Mutating a nanobody against an archaeal Toprim domain-containing protein

The target is a Toprim domain-containing protein from Archaea.

Target sequence: MDPKETLETLNEIMDEMDKASRIMPIIVEGLKDRMALRSLGINGHIIVLNDGDTILGTCEKLAREWSAVIIFTDWDQKGGELAHALMDAMRSMEISYDSEYRANISALVKKDVKDVEGLPSLMRRMRMLSGGGRAVF

Starting nanobody, numbered sequentially along the chain: DVQLQESGGGLVQAGGSLRLSCAASGSISSLDVMGWWRQAPGKEREFVARILDGVDTSLADSVKGRFTISIDSAENTLALQMNRLKPEDTAVYYCFAEDDNSYWGQGTQVTVSS

Modelled complex:
Amino acid sequence: MDPKETLETLNEIMDEMDKASRIMPIIVEGLKDRMALRSLGINGHIIVLNDGDTILGTCEKLAREWSAVIIFTDWDQKGGELAHALMDAMRSMEISYDSEYRANISALVKKDVKDVEGLPSLMRRMRMLSGGGRAVF
Amino acid sequence: DVQLQESGGGLVQAGGSLRLSCAASGSISSLDVMGWWRQAPGKEREFVARILDGVDTSLADSVKGRFTISIDSAENTLALQMNRLKPEDTAVYYCFAEDDNSYWGQGTQVTVSS
Repeated sequence: MDPKETLETLNEIMDEMDKASRIMPIIVEGLKDRMALRSLGINGHIIVLNDGDTILGTCEKLAREWSAVIIFTDWDQKGGELAHALMDAMRSMEISYDSEYRANISALVKKDVKDVEGLPSLMRRMRMLSGGGRAVF
Repeated sequence: DVQLQESGGGLVQAGGSLRLSCAASGSISSLDVMGWWRQAPGKEREFVARILDGVDTSLADSVKGRFTISIDSAENTLALQMNRLKPEDTAVYYCFAEDDNSYWGQGTQVTVSS
């Protein structure tokens, strides 16, 4: 896999996700995931899942303010289960959701990172590799 | 619990300038993100500008080259310098901040007459 092409594709996805986040929220698992996305230039709405809420309760709250959401939970087992549970609940409630940003990024990075928090470090390493220079450690 | 208070809004003629300020109840250096959003009548609230970790700035395309976001450490305030104002900039401007929580100010009205 060419690190330069991978980084270009990741940057394109991030730019599109930033634009989408201006009008619909990105749903993440934790506070560090939100900060990771902020550091990658995502400036729109990001909502952190609350452990105290049920999946249905979360979806009901989202539906009151939003007509669509972006599901962006981690790529580990827990994050995948949360994504499926959110999608199942939203489908049953006829709430629009996007899961393709999560899937497309997962396809590019899943063997290197398992969580959203890890994306900034990975993309920084890809920049160093695609610049053709030696890594400075 | 952070409280945000905007000031500096008002009425100005097109081509003019305004400077908005946002005071925080705690140290501004403890906030991860500070920024500005705006909402015109009948429209959704839209992103204007933000500073990440006090140094990394980003502005919406519609205001690049005209607006500048900065932190005034001496006054513990976030500022938005708005130059070459257009009627399309008319909106309520909201200060936004983020640490573990998200905080919004109550807004200040900016009106740009033609």

All structures and binding effects here are computed, not measured.

The first variant is Asp32→Tyr/Asp100→Pro. In the nanobody, Asp32 of CDR1 rests against target Met35, while Asp100 of CDR3 touches target Leu31 and hydrogen-bonds through its backbone to target Arg34. Predicted affinity rises sharply, and this becomes the parent. Tyr32 adds a hydrogen bond to Met35's backbone, and Pro100 keeps the old contacts while also reaching Met35. This greasy helical patch probably prefers rings to carboxylates, though the credit cannot be divided.

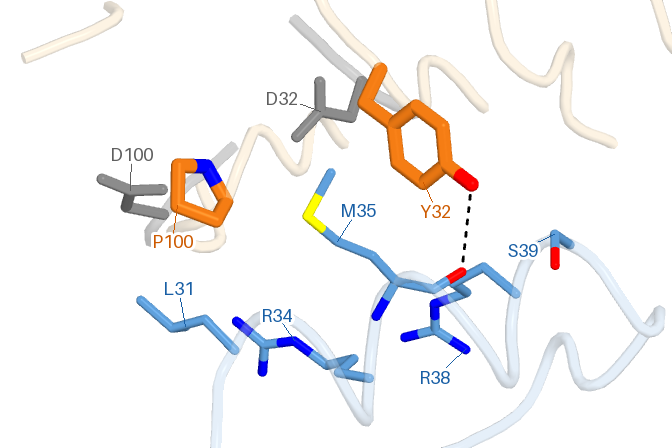
Asp32→Tyr/Asp100→Pro near target Leu31, Arg34 and Met35, with old side chains gray, new ones orange and target residues blue. The close-ups each come from a single predicted structure, whose polar contacts are dashed; the text follows the consensus of the predictions, so the two can differ.

Asn101→Trp/Ser102→Tyr changes CDR3, where Asn101 grazes target Leu31 and Arg34, and Ser102 hydrogen-bonds to Arg34. The variant is predicted to bind much worse. It finds no reliable pose, perhaps because adjacent aromatics crowd Arg34.

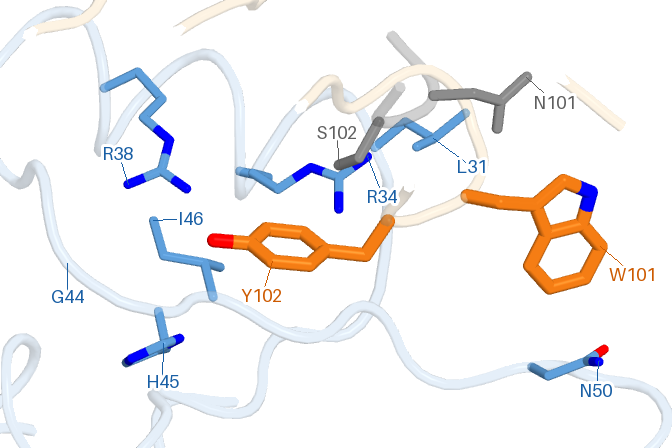
Asn101→Trp/Ser102→Tyr with target Leu31, Arg34 and Arg38.

In Leu52→Ile/Glu98→Trp, the CDR2 leucine lies against target Arg38 and Ser39, and the CDR3 glutamate forms salt bridges with target Arg34 and Arg38. Computed binding drops steeply. The placement becomes uncertain, and losing the charge partner of those arginines is a likely cause.

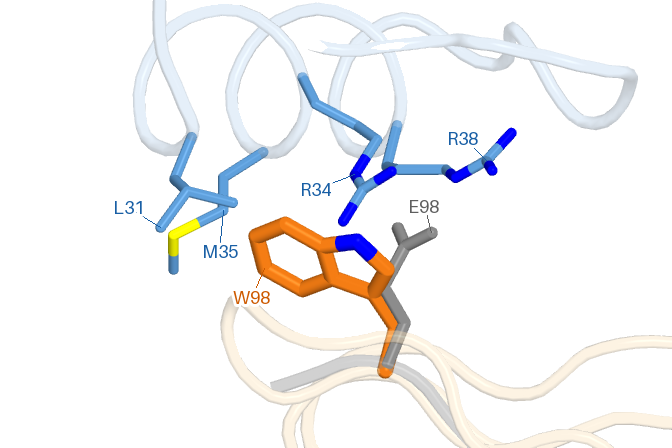
Glu98→Trp, overlaid on the parent's pose, beside target Arg34 and Arg38.

Leu52→Phe/Pro100→Arg replaces the same leucine, along with the proline covering target Leu31 and Met35. It comes out far behind in the prediction, with no dependable pose. Arginine may be unwelcome on a hydrophobic patch flanked by positive charges, or phenylalanine may be too bulky.

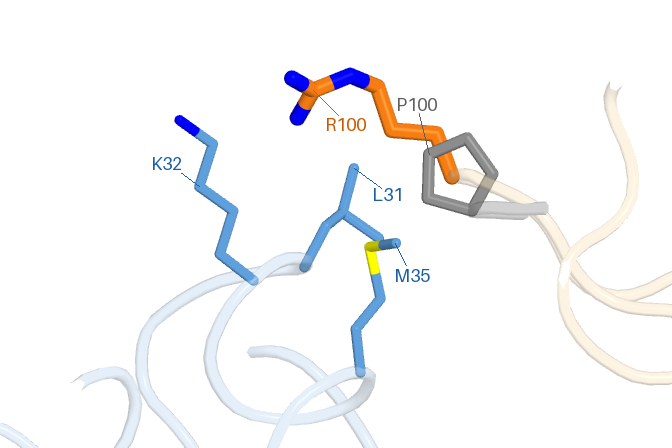
Pro100→Arg, overlaid on the parent's pose, near target Leu31, Lys32 and Met35.

Val55→Ser/Asp99→Asn alters a CDR2 and a CDR3 residue, neither in steady contact with the parent's target. This variant is predicted to bind better and takes over as parent. Asn99 brushes target Met35, the nanobody's Arg45 gains a backbone hydrogen bond to target His45, and Tyr32 loses its bond to Met35. These small shifts do not clearly explain the gain.

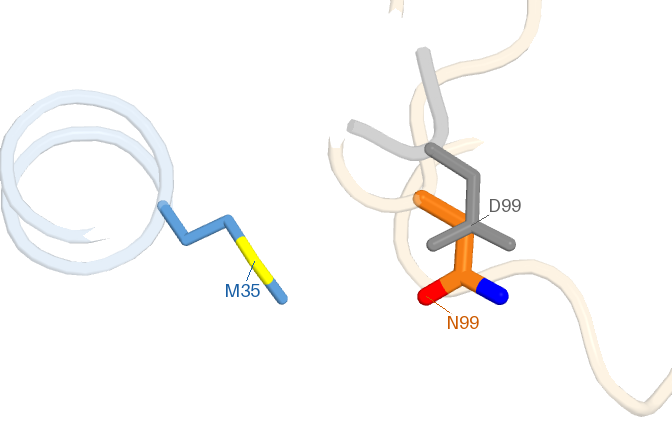
Asp99→Asn beside target Met35.

Next comes Arg50→Thr/Leu52→Lys in CDR2. Arg50 lies against target Asn43 and hydrogen-bonds to it, while Leu52 touches target Arg38. Predicted affinity falls a long way, and the model cannot settle on a complex. Threonine is probably too short to reach Asn43, and lysine would bring a like charge to Arg38.

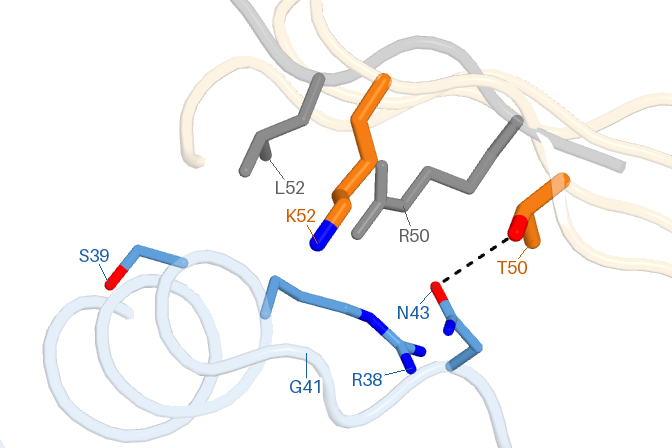
Arg50→Thr/Leu52→Lys with target Arg38, Ser39 and Asn43.

Val33→Leu/Leu52→Lys changes CDR1 and CDR2 residues that both lean on target Arg38. The pair is predicted to bind far more weakly, without a trustworthy pose. Lys52 again falls under suspicion, although the larger Leu33 could also crowd the arginine.

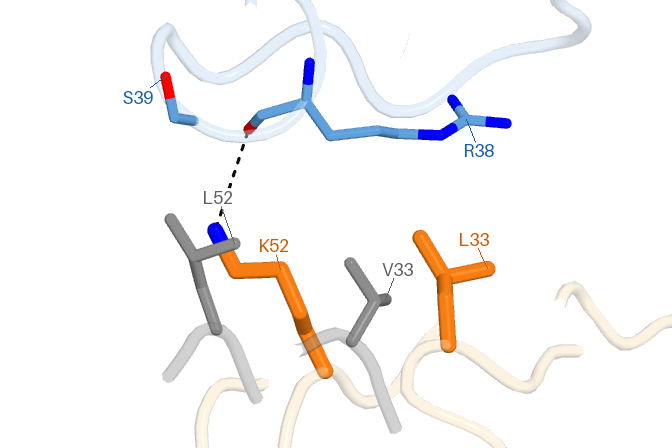
Val33→Leu/Leu52→Lys beside target Arg38 and Ser39.

Tyr32→Phe/Pro100→Ala trims a residue touching target Met35 and another touching both Leu31 and Met35. Computed binding goes down markedly. Phe32 still meets Met35, but Ala100 keeps only the backbone bond to target Arg34. Asn99 gains a backbone bond to Arg34, while the nanobody's Arg45 and Ser102 lose their bonds to target His45 and Arg34, respectively. Uncovering the hydrophobic patch is a plausible cost.

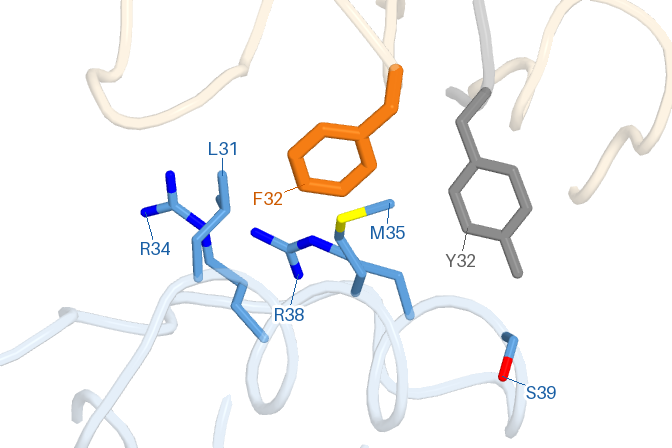
Tyr32→Phe with target Leu31, Arg34, Met35 and Arg38.

Arg50→His/Ser102→Glu swaps out hydrogen-bond partners of target Asn43 and Arg34, respectively. The prediction puts it well behind the parent, with no clear placement. Glutamate might seem a natural match for Arg34, but Glu98 already fills that role, and histidine may fall short of Asn43.

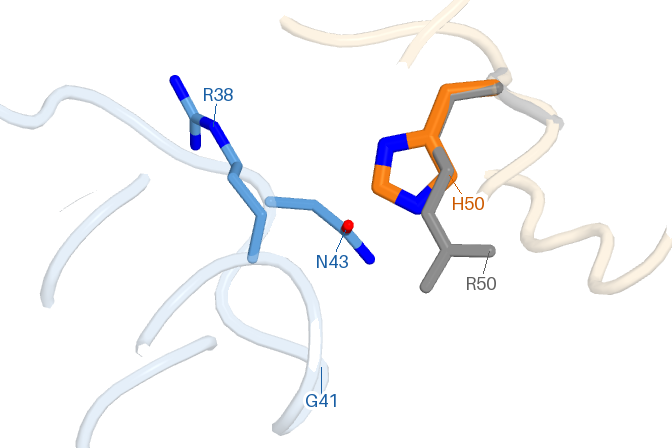
Arg50→His, overlaid on the parent's pose, near target Arg38, Gly41 and Asn43.

Tyr32→Trp/Glu98→Tyr enlarges the ring on target Met35 and replaces the acid paired with target Arg34 and Arg38. The variant is predicted to bind much worse. No convincing complex emerges, and the missing negative charge is again a likely contributor.

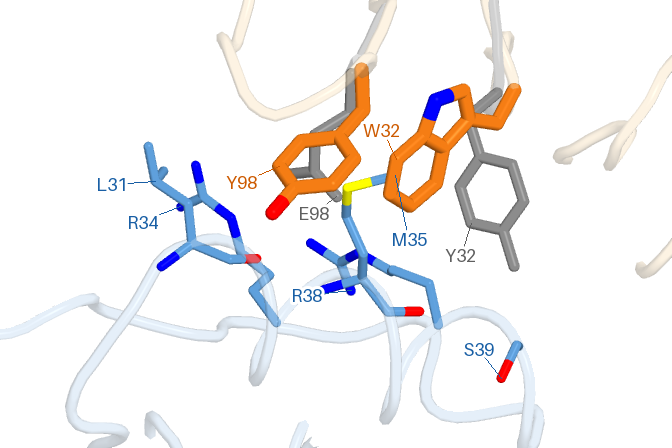
Tyr32→Trp/Glu98→Tyr, overlaid on the parent's pose, with target Arg34, Met35 and Arg38.

With Phe96→Glu/Glu98→Ile, the acid moves from its salt-bridging position in CDR3 to one that only skims target Arg38. Predicted affinity plunges, and the pose is unresolved. Glu96 apparently cannot stand in for Glu98, though losing the phenylalanine may also disturb the nanobody itself.

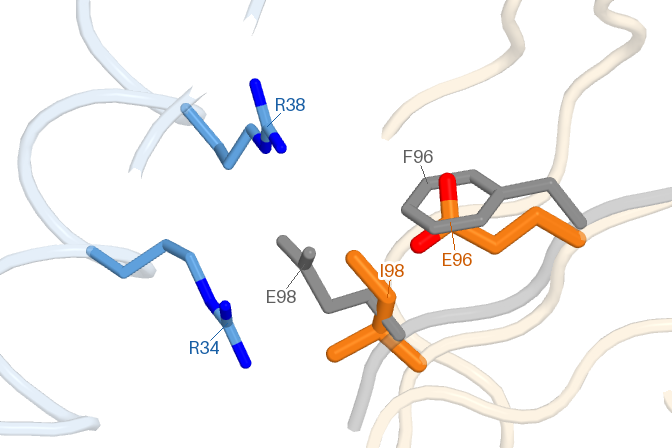
Phe96→Glu/Glu98→Ile, overlaid on the parent's pose, beside target Arg34 and Arg38.

Tyr32→Phe/Ser102→Gln removes a hydroxyl from the ring on target Met35 and lengthens the residue hydrogen-bonded to target Arg34. It is predicted to bind more tightly and becomes the parent. Phe32 now touches both Met35 and target Arg38, Glu98 nestles against Arg38, and Gln102 lies along Arg34 without the old hydrogen bond. Closer packing around the arginines may explain the gain. Since Phe32 is tolerated here, Ala100 looks the likelier culprit in the earlier pairing.

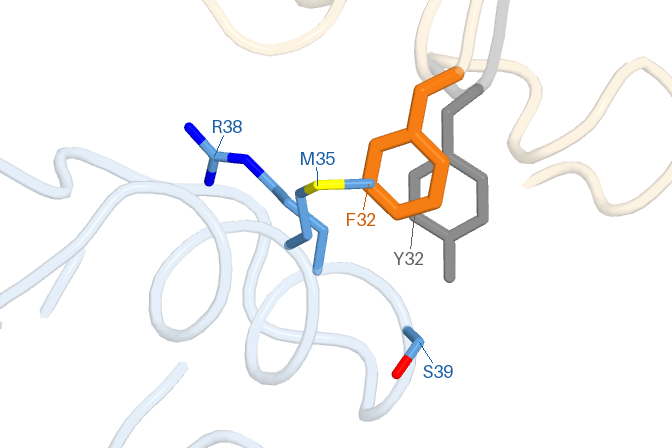
Tyr32→Phe with target Met35, Arg38 and Ser39.

Ser58→Asn/Gln102→Glu changes a CDR2 serine that hydrogen-bonds to target Asn43 and the glutamine resting on target Arg34. Computed binding goes down heavily, leaving no credible pose. Asparagine may not fit the serine's bonding geometry, and Glu102 could repel the nanobody's own Glu98.

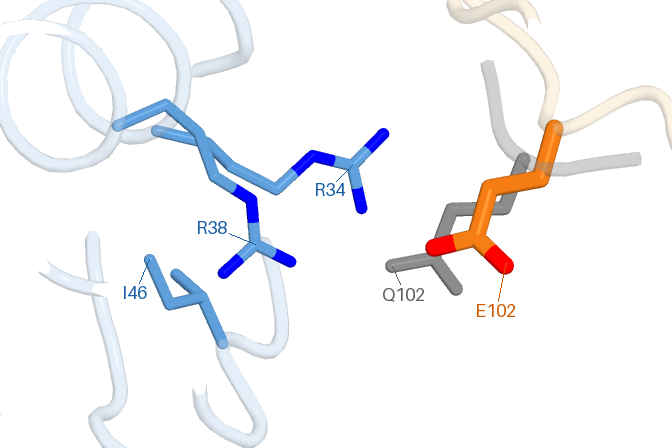
Gln102→Glu near target Arg34, Arg38 and Ile46.

Phe32→Asp/Glu98→Asp replaces the ring on target Met35 and Arg38 and shortens the salt-bridging acid. It comes out far behind in the prediction. The salt bridges survive and Asp32 still touches Met35, but positions 32, 52 and 98 stop packing against Arg38. Pro100 leaves target Leu31, Leu52 shifts to Met35, and Arg50 trades its packing on target Asn43 for a bond to Arg38's backbone. Charge pairing seems insufficient without close packing.

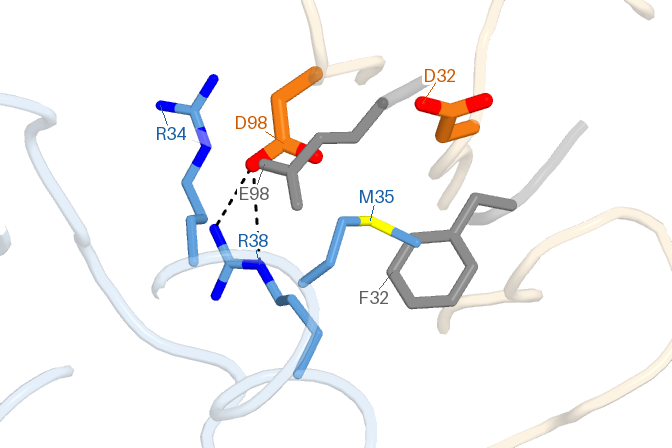
Phe32→Asp/Glu98→Asp with target Arg34, Met35 and Arg38.

Glu98→Gly/Pro100→Tyr removes the side chain pairing with target Arg34 and Arg38 and replaces the proline on target Leu31 and Met35. The variant is predicted to bind far more weakly and has no well-defined pose. Besides losing the salt bridges, CDR3 probably becomes floppier.

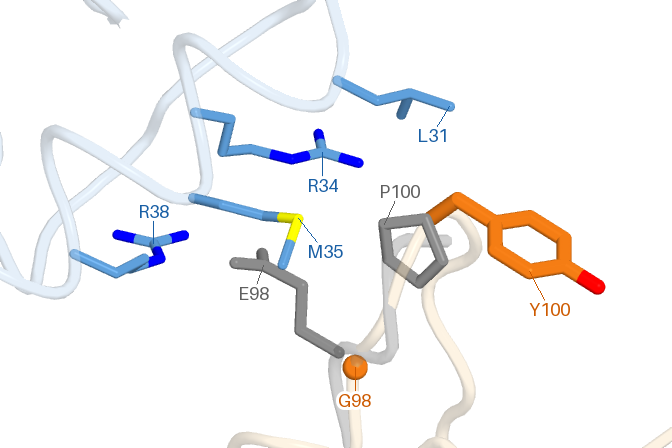
Glu98→Gly/Pro100→Tyr, overlaid on the parent's pose, with target Leu31, Arg34, Met35 and Arg38.

The best design overall carries Asp32→Phe/Val55→Ser/Asp99→Asn/Asp100→Pro/Ser102→Gln. It is predicted to bind far better than the starting nanobody, with a confidently modelled interface.

Its sequence: DVQLQESGGGLVQAGGSLRLSCAASGSISSLFVMGWWRQAPGKEREFVARILDGSDTSLADSVKGRFTISIDSAENTLALQMNRLKPEDTAVYYCFAENPNQYWGQGTQVTVSS

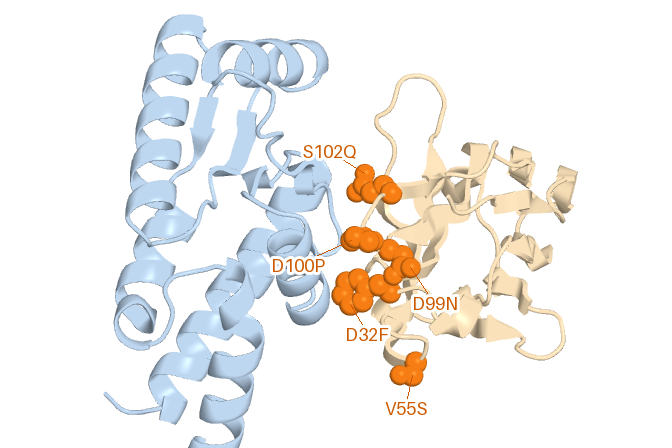
The whole final complex, with the target pale blue, the nanobody pale orange and side chains that differ from the start as orange spheres.

The predictions favor a binder that covers the target's Leu31 and Met35 with nonpolar rings: proline at nanobody position 100 and phenylalanine or tyrosine at 32. Target Arg34 and Arg38 appear to want both charge pairing and packing, supplied by glutamate at 98 with uncharged Val33, Leu52, Phe32 and Gln102 around them. Target Asn43 takes hydrogen bonds from Arg50 and Ser58. The framework's Trp37 rests on target Gly44 and His45, and its Phe47 on target Arg22 and Asn43, though neither aromatic was varied.

Because mutations came in pairs, individual effects remain inferences. Still, the predictions argue against replacing Glu98, Pro100 or the partners of Asn43, adding positive charge at 52 or 100, putting glutamate at 102, and crowding positions 101 and 102 with aromatics.